Designing a nanobody against EscU

This site on Escherichia coli EscU posed a mixed chemical problem. Hydrophobic side chains from a loop and a neighbouring helix lay among charged residues and exposed backbone, so a binder had to cover greasy surface while accommodating the polar groups around it.

Target sequence: GSHMASMSKDEVKREAKDTDGNPEIKGERRRLHSEIQSGSLANNIKKSTVIVKAPTHIAICLYYKLGETPLPLVIETGKDAKALQIIKLAELYDIPVIEDIPLARSLYKNIHKGQYITEDFFEPVAQLIRIAIDLDY

Starting nanobody: EVQLVESGGGQVETGGSLRLSCQASGSLFSILGLAWFRQRPGKEREFVATIDSEGDETTYGSSVKGRFTISRDNAKSTVYLQMNSLKPEDTAVYYCYAGDLESFSWGQGTQVTVSS

Here is the predicted structure of the unmutated complex.
Amino acid sequence: GSHMASMSKDEVKREAKDTDGNPEIKGERRRLHSEIQSGSLANNIKKSTVIVKAPTHIAICLYYKLGETPLPLVIETGKDAKALQIIKLAELYDIPVIEDIPLARSLYKNIHKGQYITEDFFEPVAQLIRIAIDLDY
Amino acid sequence: EVQLVESGGGQVETGGSLRLSCQASGSLFSILGLAWFRQRPGKEREFVATIDSEGDETTYGSSVKGRFTISRDNAKSTVYLQMNSLKPEDTAVYYCYAGDLESFSWGQGTQVTVSS
């Protein structure tokens, strides 16, 4: 599994600090709670091929399956509290989590949930997915 | 690896229709998901449509949904794009795409020009 990731202590600590008193964070927590109750977040994380993160509160979940997807698909994105929950669920389901700050930020900015990656992301995302697949072998 | 050759492009009036074909060679066609992309003048290549290896699931870009239909015939190693209700903004070079994570296979493209 991906339990060898060392992100948990520092990211949990930052997530706890980030939740104090911000109204936008309260709104995001309500949306996150609804997604958890519906099971849609957990299902998307469980089927993810790899998660790319920035330690400053971003997580991007990528899905690729030969024959099903012609390109990697962004199936979940998260910032702040949702990003931490994504990482926790990834650890639970043994989904590889790889830190790449520029890639995570650029994907978050340019590719929305439910979209295939665009050409600028082909090579860096393919490399991440090859690494994730090799870890399972 | 798969090699891809697009055809069926041309000039058509606004509101018209065209059907693009993409002929594939190579033994892996039947196990790959396939896609159409396009490159409009001065723009980067953008997603148009995709179809899974069995032809059961399709997805479309928002600007073409409802007007374009992707299909495939695995016995003929061919993927199609039926384009209806064409608009001037659909003018582009259309590319067929297939690939795995080891390589990204593109056709050479076919030009579609939609006149006002």

All structures and binding effects described here came from computational prediction, with no laboratory measurement. Residues are numbered sequentially along each chain, without an antibody numbering scheme.

In the starting model, the nanobody's CDR2 met the target loop, with Ser53 hydrogen bonding to the backbone of EscU Gly67. From CDR3, Tyr97 rested on the target's Pro70, Leu71 and Phe122, while Leu101 and Phe104 reached the helix around its Ala126. Replacements below always refer to the nanobody, and each variant was built on and compared with the current lead, initially this design.

The first variant combined Ile31 to Val, Leu32 to Gln and Gly99 to Leu, and predicted affinity fell sharply. No reliable binding arrangement emerged. Both CDR1 residues had only grazed the target's Leu66 and Gly67, while Gly99 in CDR3 lay near its Tyr64 and Pro70. Leucine may have crowded that spot, though its effect was not isolated.

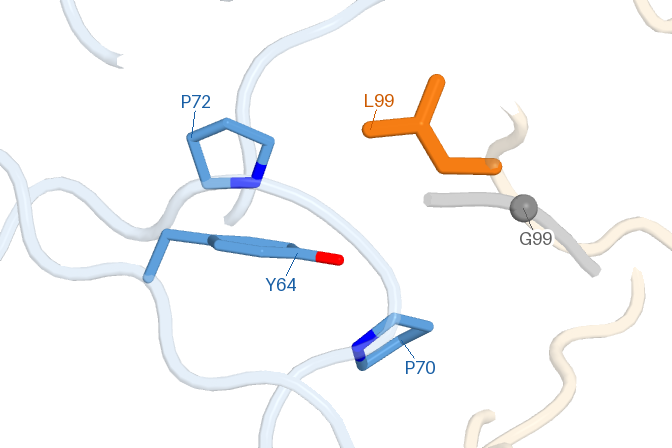
Gly99 to Leu, overlaid on the earlier pose near target Tyr64, Pro70 and Pro72, with old side chains in gray, new ones in orange and target residues in blue. In every panel, a dashed line is a polar contact in that particular model; a bond that most other predictions lack is treated as absent in the text.

Leu32 to Tyr, Gly33 to Tyr and Ser53 to Thr were together predicted to be severely damaging. The model could not place the nanobody convincingly. Gly33 had sat beside EscU Gly67 and Pro70, where a ring might not fit, and threonine's extra methyl could have disturbed Ser53's hydrogen bonding.

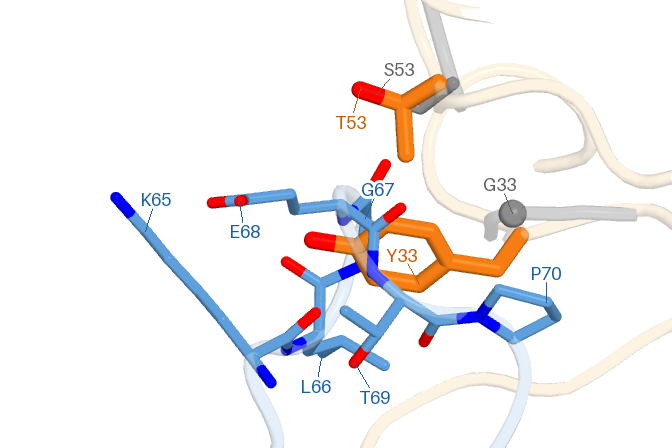
Gly33 to Tyr and Ser53 to Thr, superimposed on the earlier pose beside target Lys65 through Pro70.

With Glu57 to Lys and Phe104 to Trp, predicted affinity rose, and this variant became the current lead. The larger Trp104 ring kept phenylalanine's contacts with target Phe122 and Ala126 and also reached Glu123. In CDR2, Glu57 had made no consistent contact, whereas Lys57 brushed the target's Glu68. Broader coverage and a complementary charge could both have helped.

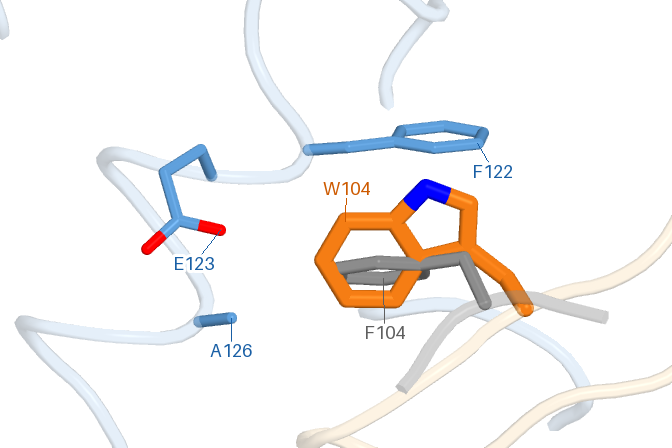
Phe104 to Trp with target Phe122, Glu123 and Ala126.

Combining Gly33 to Asp, Thr50 to Ala and Tyr97 to Lys lowered predicted affinity drastically. The complex had no dependable geometry. Alanine shortened a CDR2 side chain that had touched EscU Pro70 and Tyr116, aspartate brought negative charge near its Glu68, and lysine put a charge where tyrosine had covered hydrophobic surface. Any of these could have been costly.

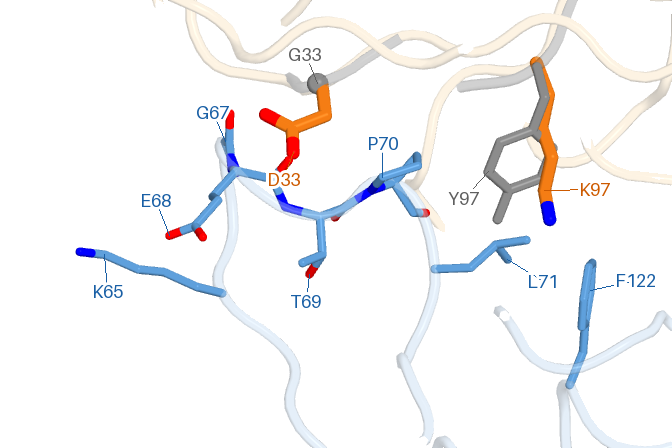
Tyr97 to Lys and Gly33 to Asp, overlaid on the earlier pose with target residues including Glu68, Pro70, Leu71 and Phe122.

Leu32 to Tyr with Asp52 to Thr was predicted to be tolerated, leaving binding about level and the current lead in place. Tyr32 settled against target Leu66 and Thr52 against Glu68, where their predecessors had made only glancing contact. Closer contact here brought no evident net benefit.

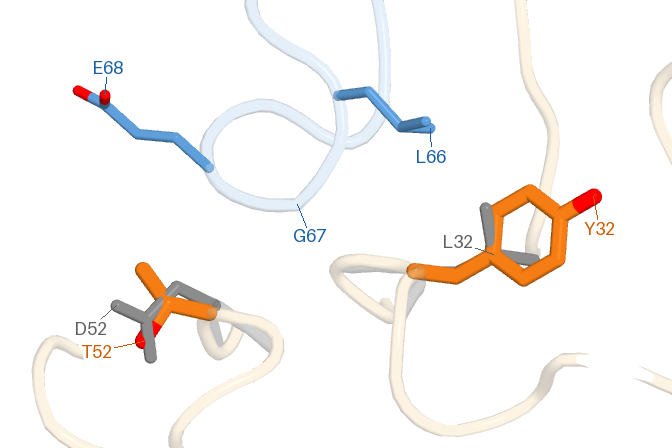
Leu32 to Tyr and Asp52 to Thr beside target Leu66, Gly67 and Glu68.

Predicted affinity fell for Lys57 to Asn paired with Asp100 to Ser. Asn57 lost lysine's light touch on EscU Glu68, while Ser100 in CDR3 skimmed Tyr64 and Leu66 just as aspartate had. The nanobody's Asp52 gained contact with Glu68, and its Trp104 lost Glu123. Removing positive charge near the acidic loop was one plausible cause.

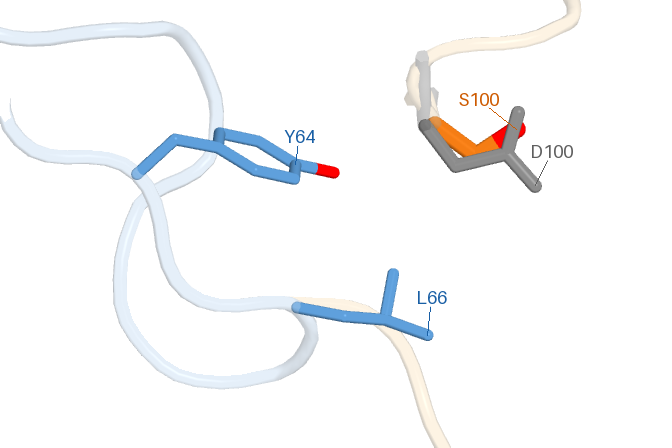
Asp100 to Ser near target Tyr64 and Leu66.

Next came Leu32 to Tyr and Gly33 to Phe, which caused a large fall in predicted affinity. No trustworthy complex formed in the model. Since Tyr32 had been accepted in an earlier variant, suspicion fell on Phe33, which probably needed more room than the target's Gly67 and Pro70 allowed.

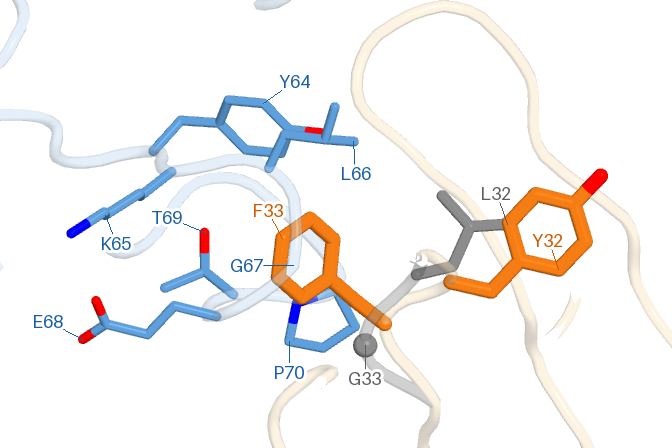
Gly33 to Phe and Leu32 to Tyr, laid over the earlier pose along target Tyr64 through Pro70.

A variant carrying Leu32 to Phe, Ser53 to Pro and Tyr97 to Phe was predicted to be damaging. Phe32 made no lasting contact, Pro53 lost serine's backbone hydrogen bond to EscU Gly67, and Phe97 kept Pro70 and Leu71 but lost Phe122. The nanobody shifted, bringing framework Phe37 and Phe47 onto the target's Pro70 while giving up contacts with its Glu119 and Glu123. Proline lacks a backbone NH, which may have contributed to loosening the hold on the loop.

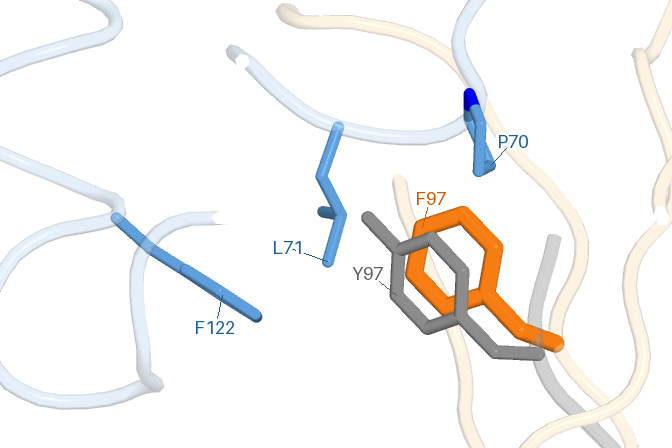
Tyr97 to Phe with target Pro70, Leu71 and Phe122.

Predicted affinity dropped steeply with Ile31 to Tyr, Thr50 to Met and Leu101 to Val. The binding mode became uncertain. Leu101 had nestled among target Tyr64, Ala126, Ile129 and Arg130, and the shorter valine may have underfilled that space. Extra bulk at nanobody position 31 or 50 could also have been responsible.

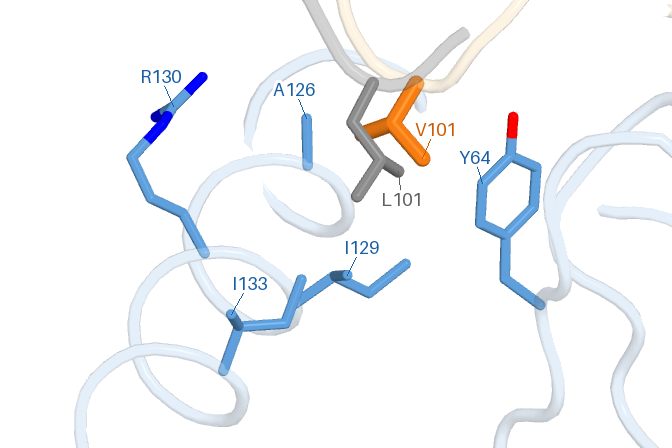
Leu101 to Val among target Tyr64, Ala126, Ile129, Arg130 and Ile133.

The CDR1 replacements Ile31 to Leu, Gly33 to Ala and Leu34 to Ile were jointly predicted to be advantageous and were carried into the current lead. Where glycine had only skirted the loop, Ala33 fitted against EscU Glu68, Thr69 and Pro70. Leu31 remained peripheral, and Ile34 lost a faint contact with Pro70. Although untested alone, alanine offered the clearest explanation, since a methyl could fill a gap too small for the larger residues tried there.

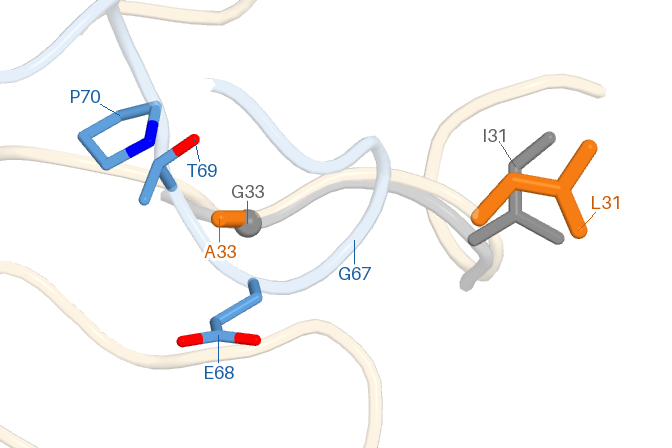
Gly33 to Ala and Ile31 to Leu beside target Gly67, Glu68, Thr69 and Pro70.

Tyr97 to Arg together with Gly99 to Leu was predicted to be highly damaging. The model found no credible fit. Arginine, like lysine before it, introduced charge by the target's Leu71 and Phe122, while leucine again added bulk near its Tyr64 and Pro70. Their effects could not be separated.

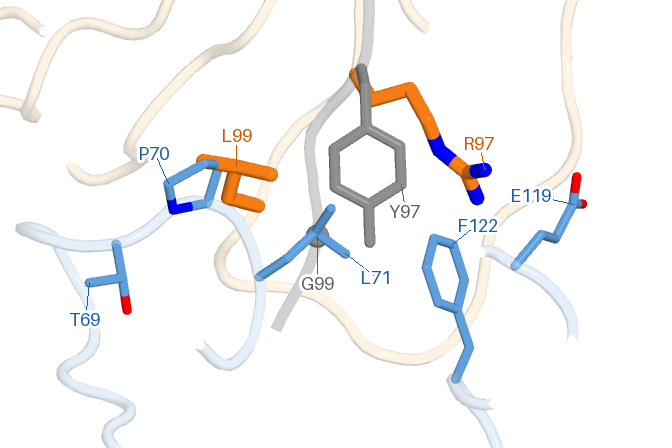
Tyr97 to Arg and Gly99 to Leu, superimposed on the earlier pose with target Thr69, Pro70, Leu71, Glu119 and Phe122.

For Asp52 to Arg plus Gly99 to Asp, predicted affinity fell a long way. The nanobody's placement was again unresolved. Arginine should have suited nearby EscU Glu68 in charge, which made Asp99 the likelier problem. The spot by target Tyr64 and Pro70 may have required glycine's small size or backbone flexibility.

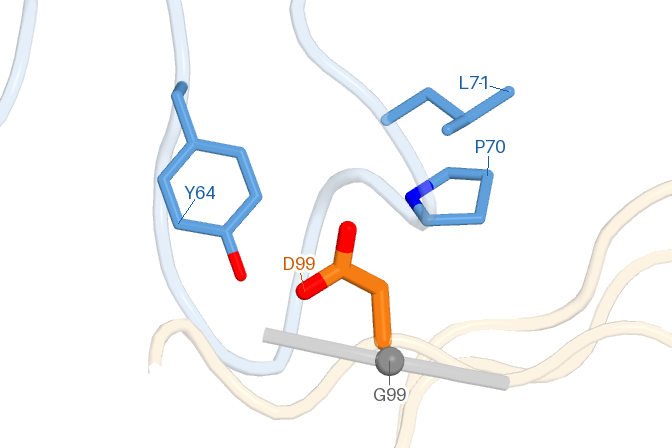
Gly99 to Asp, overlaid on the earlier pose near target Tyr64, Pro70 and Leu71.

Asp52 to Lys and Tyr97 to Ile raised predicted affinity, and the current lead took on both. Lys52 lay against the target's Glu68, replacing a like charge with an opposite one. Ile97 gave up Pro70 but retained Leu71 and Phe122. Meanwhile, the nanobody's Trp104 left Glu123, reached Tyr64 and hydrogen bonded to the Pro70 backbone, and its Phe37 gained Tyr116. A smaller hydrophobic residue at 97 may have let the tryptophan settle in, though the lysine could equally have contributed.

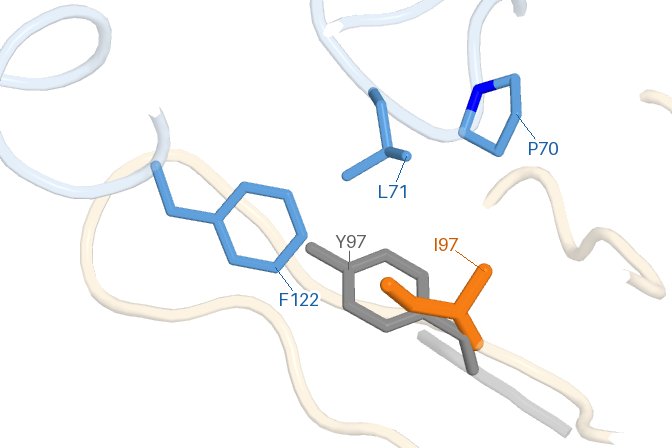
Tyr97 to Ile with target Pro70, Leu71 and Phe122.

Leu101 to Gln and Trp104 to Met brought a large fall in predicted affinity. Gln101 kept contact with EscU Tyr64 and a backbone hydrogen bond to Arg130, but no longer lay against Ala126, Ile129 or Arg130. Met104 still touched target Leu71, Pro72, Phe122 and Ala126, yet lost Tyr64 and, lacking the indole NH, the bond to Pro70. Other hydrogen bonds rearranged, with new ones apparently unable to compensate.

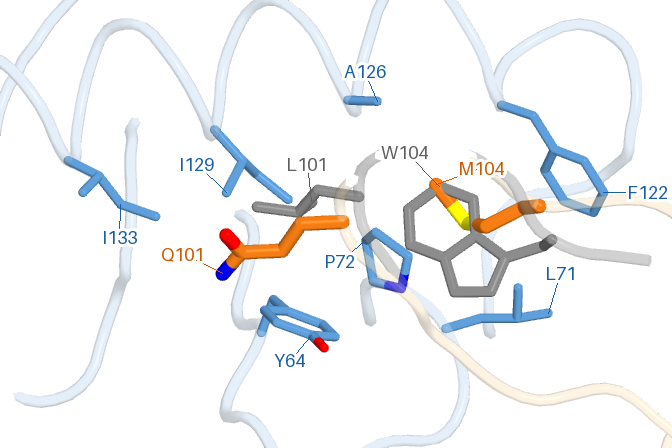
Trp104 to Met and Leu101 to Gln among target residues including Tyr64, Leu71, Phe122, Ala126 and Ile129.

The combination of Leu31 to Phe, Lys52 to Tyr and Leu101 to Asp was predicted to be strongly damaging. No well-defined complex resulted. Phenylalanine enlarged a peripheral residue, tyrosine removed the positive charge beside target Glu68, and aspartate put a carboxylate into leucine's largely hydrophobic niche, where shedding water would probably be costly.

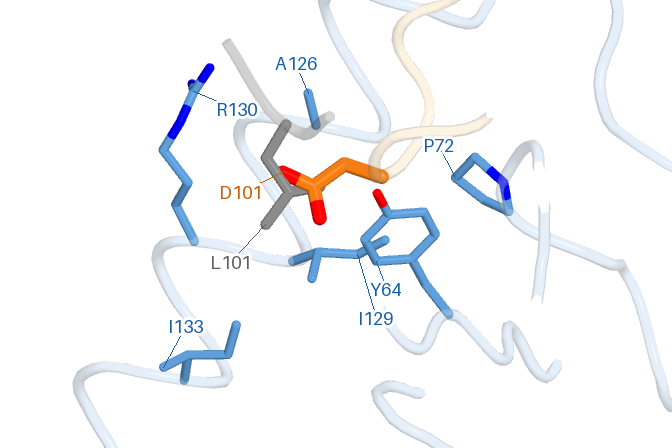
Leu101 to Asp, laid over the earlier pose with target residues including Tyr64, Ala126, Ile129 and Arg130.

The best design overall carried Leu31, Ala33, Ile34, Lys52, Lys57, Ile97 and Trp104 as replacements. It was predicted to bind far better than the start, with a confidently modelled interface.

Final nanobody: EVQLVESGGGQVETGGSLRLSCQASGSLFSLLAIAWFRQRPGKEREFVATIKSEGDKTTYGSSVKGRFTISRDNAKSTVYLQMNSLKPEDTAVYYCIAGDLESWSWGQGTQVTVSS

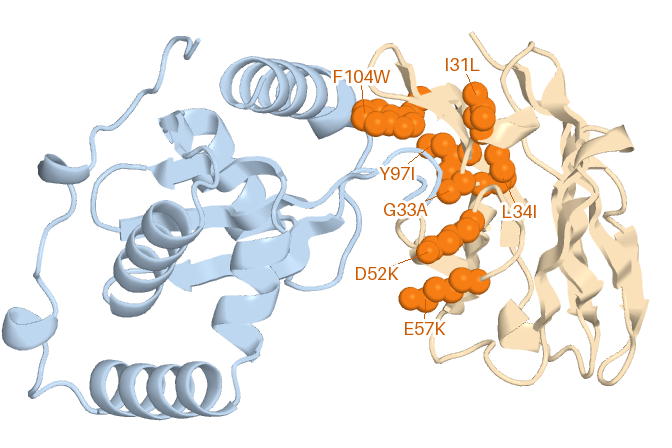
The final complex, with EscU in pale blue, the nanobody in pale orange and side chains that differ from the start as orange spheres.

Although replacements were always tested in groups, the predictions favored a hydrophobic CDR3 core: Ile97 on EscU Leu71 and Phe122, Leu101 by its Tyr64, Ala126 and Ile129, and Trp104 bridging loop and helix while bonding to the Pro70 backbone. Framework Phe37, Phe47 and Trp106 completed the cover over target Leu71, Tyr116 and Phe122. Along the loop, they favored a small Ala33, Ser53 bonded to target Gly67, Thr50 on Pro70, and lysines at 52 and 57 near Glu68. They argued against rings or aspartate at nanobody position 33, proline at 53, charge at 97, replacing Gly99, and shorter or polar residues at 101.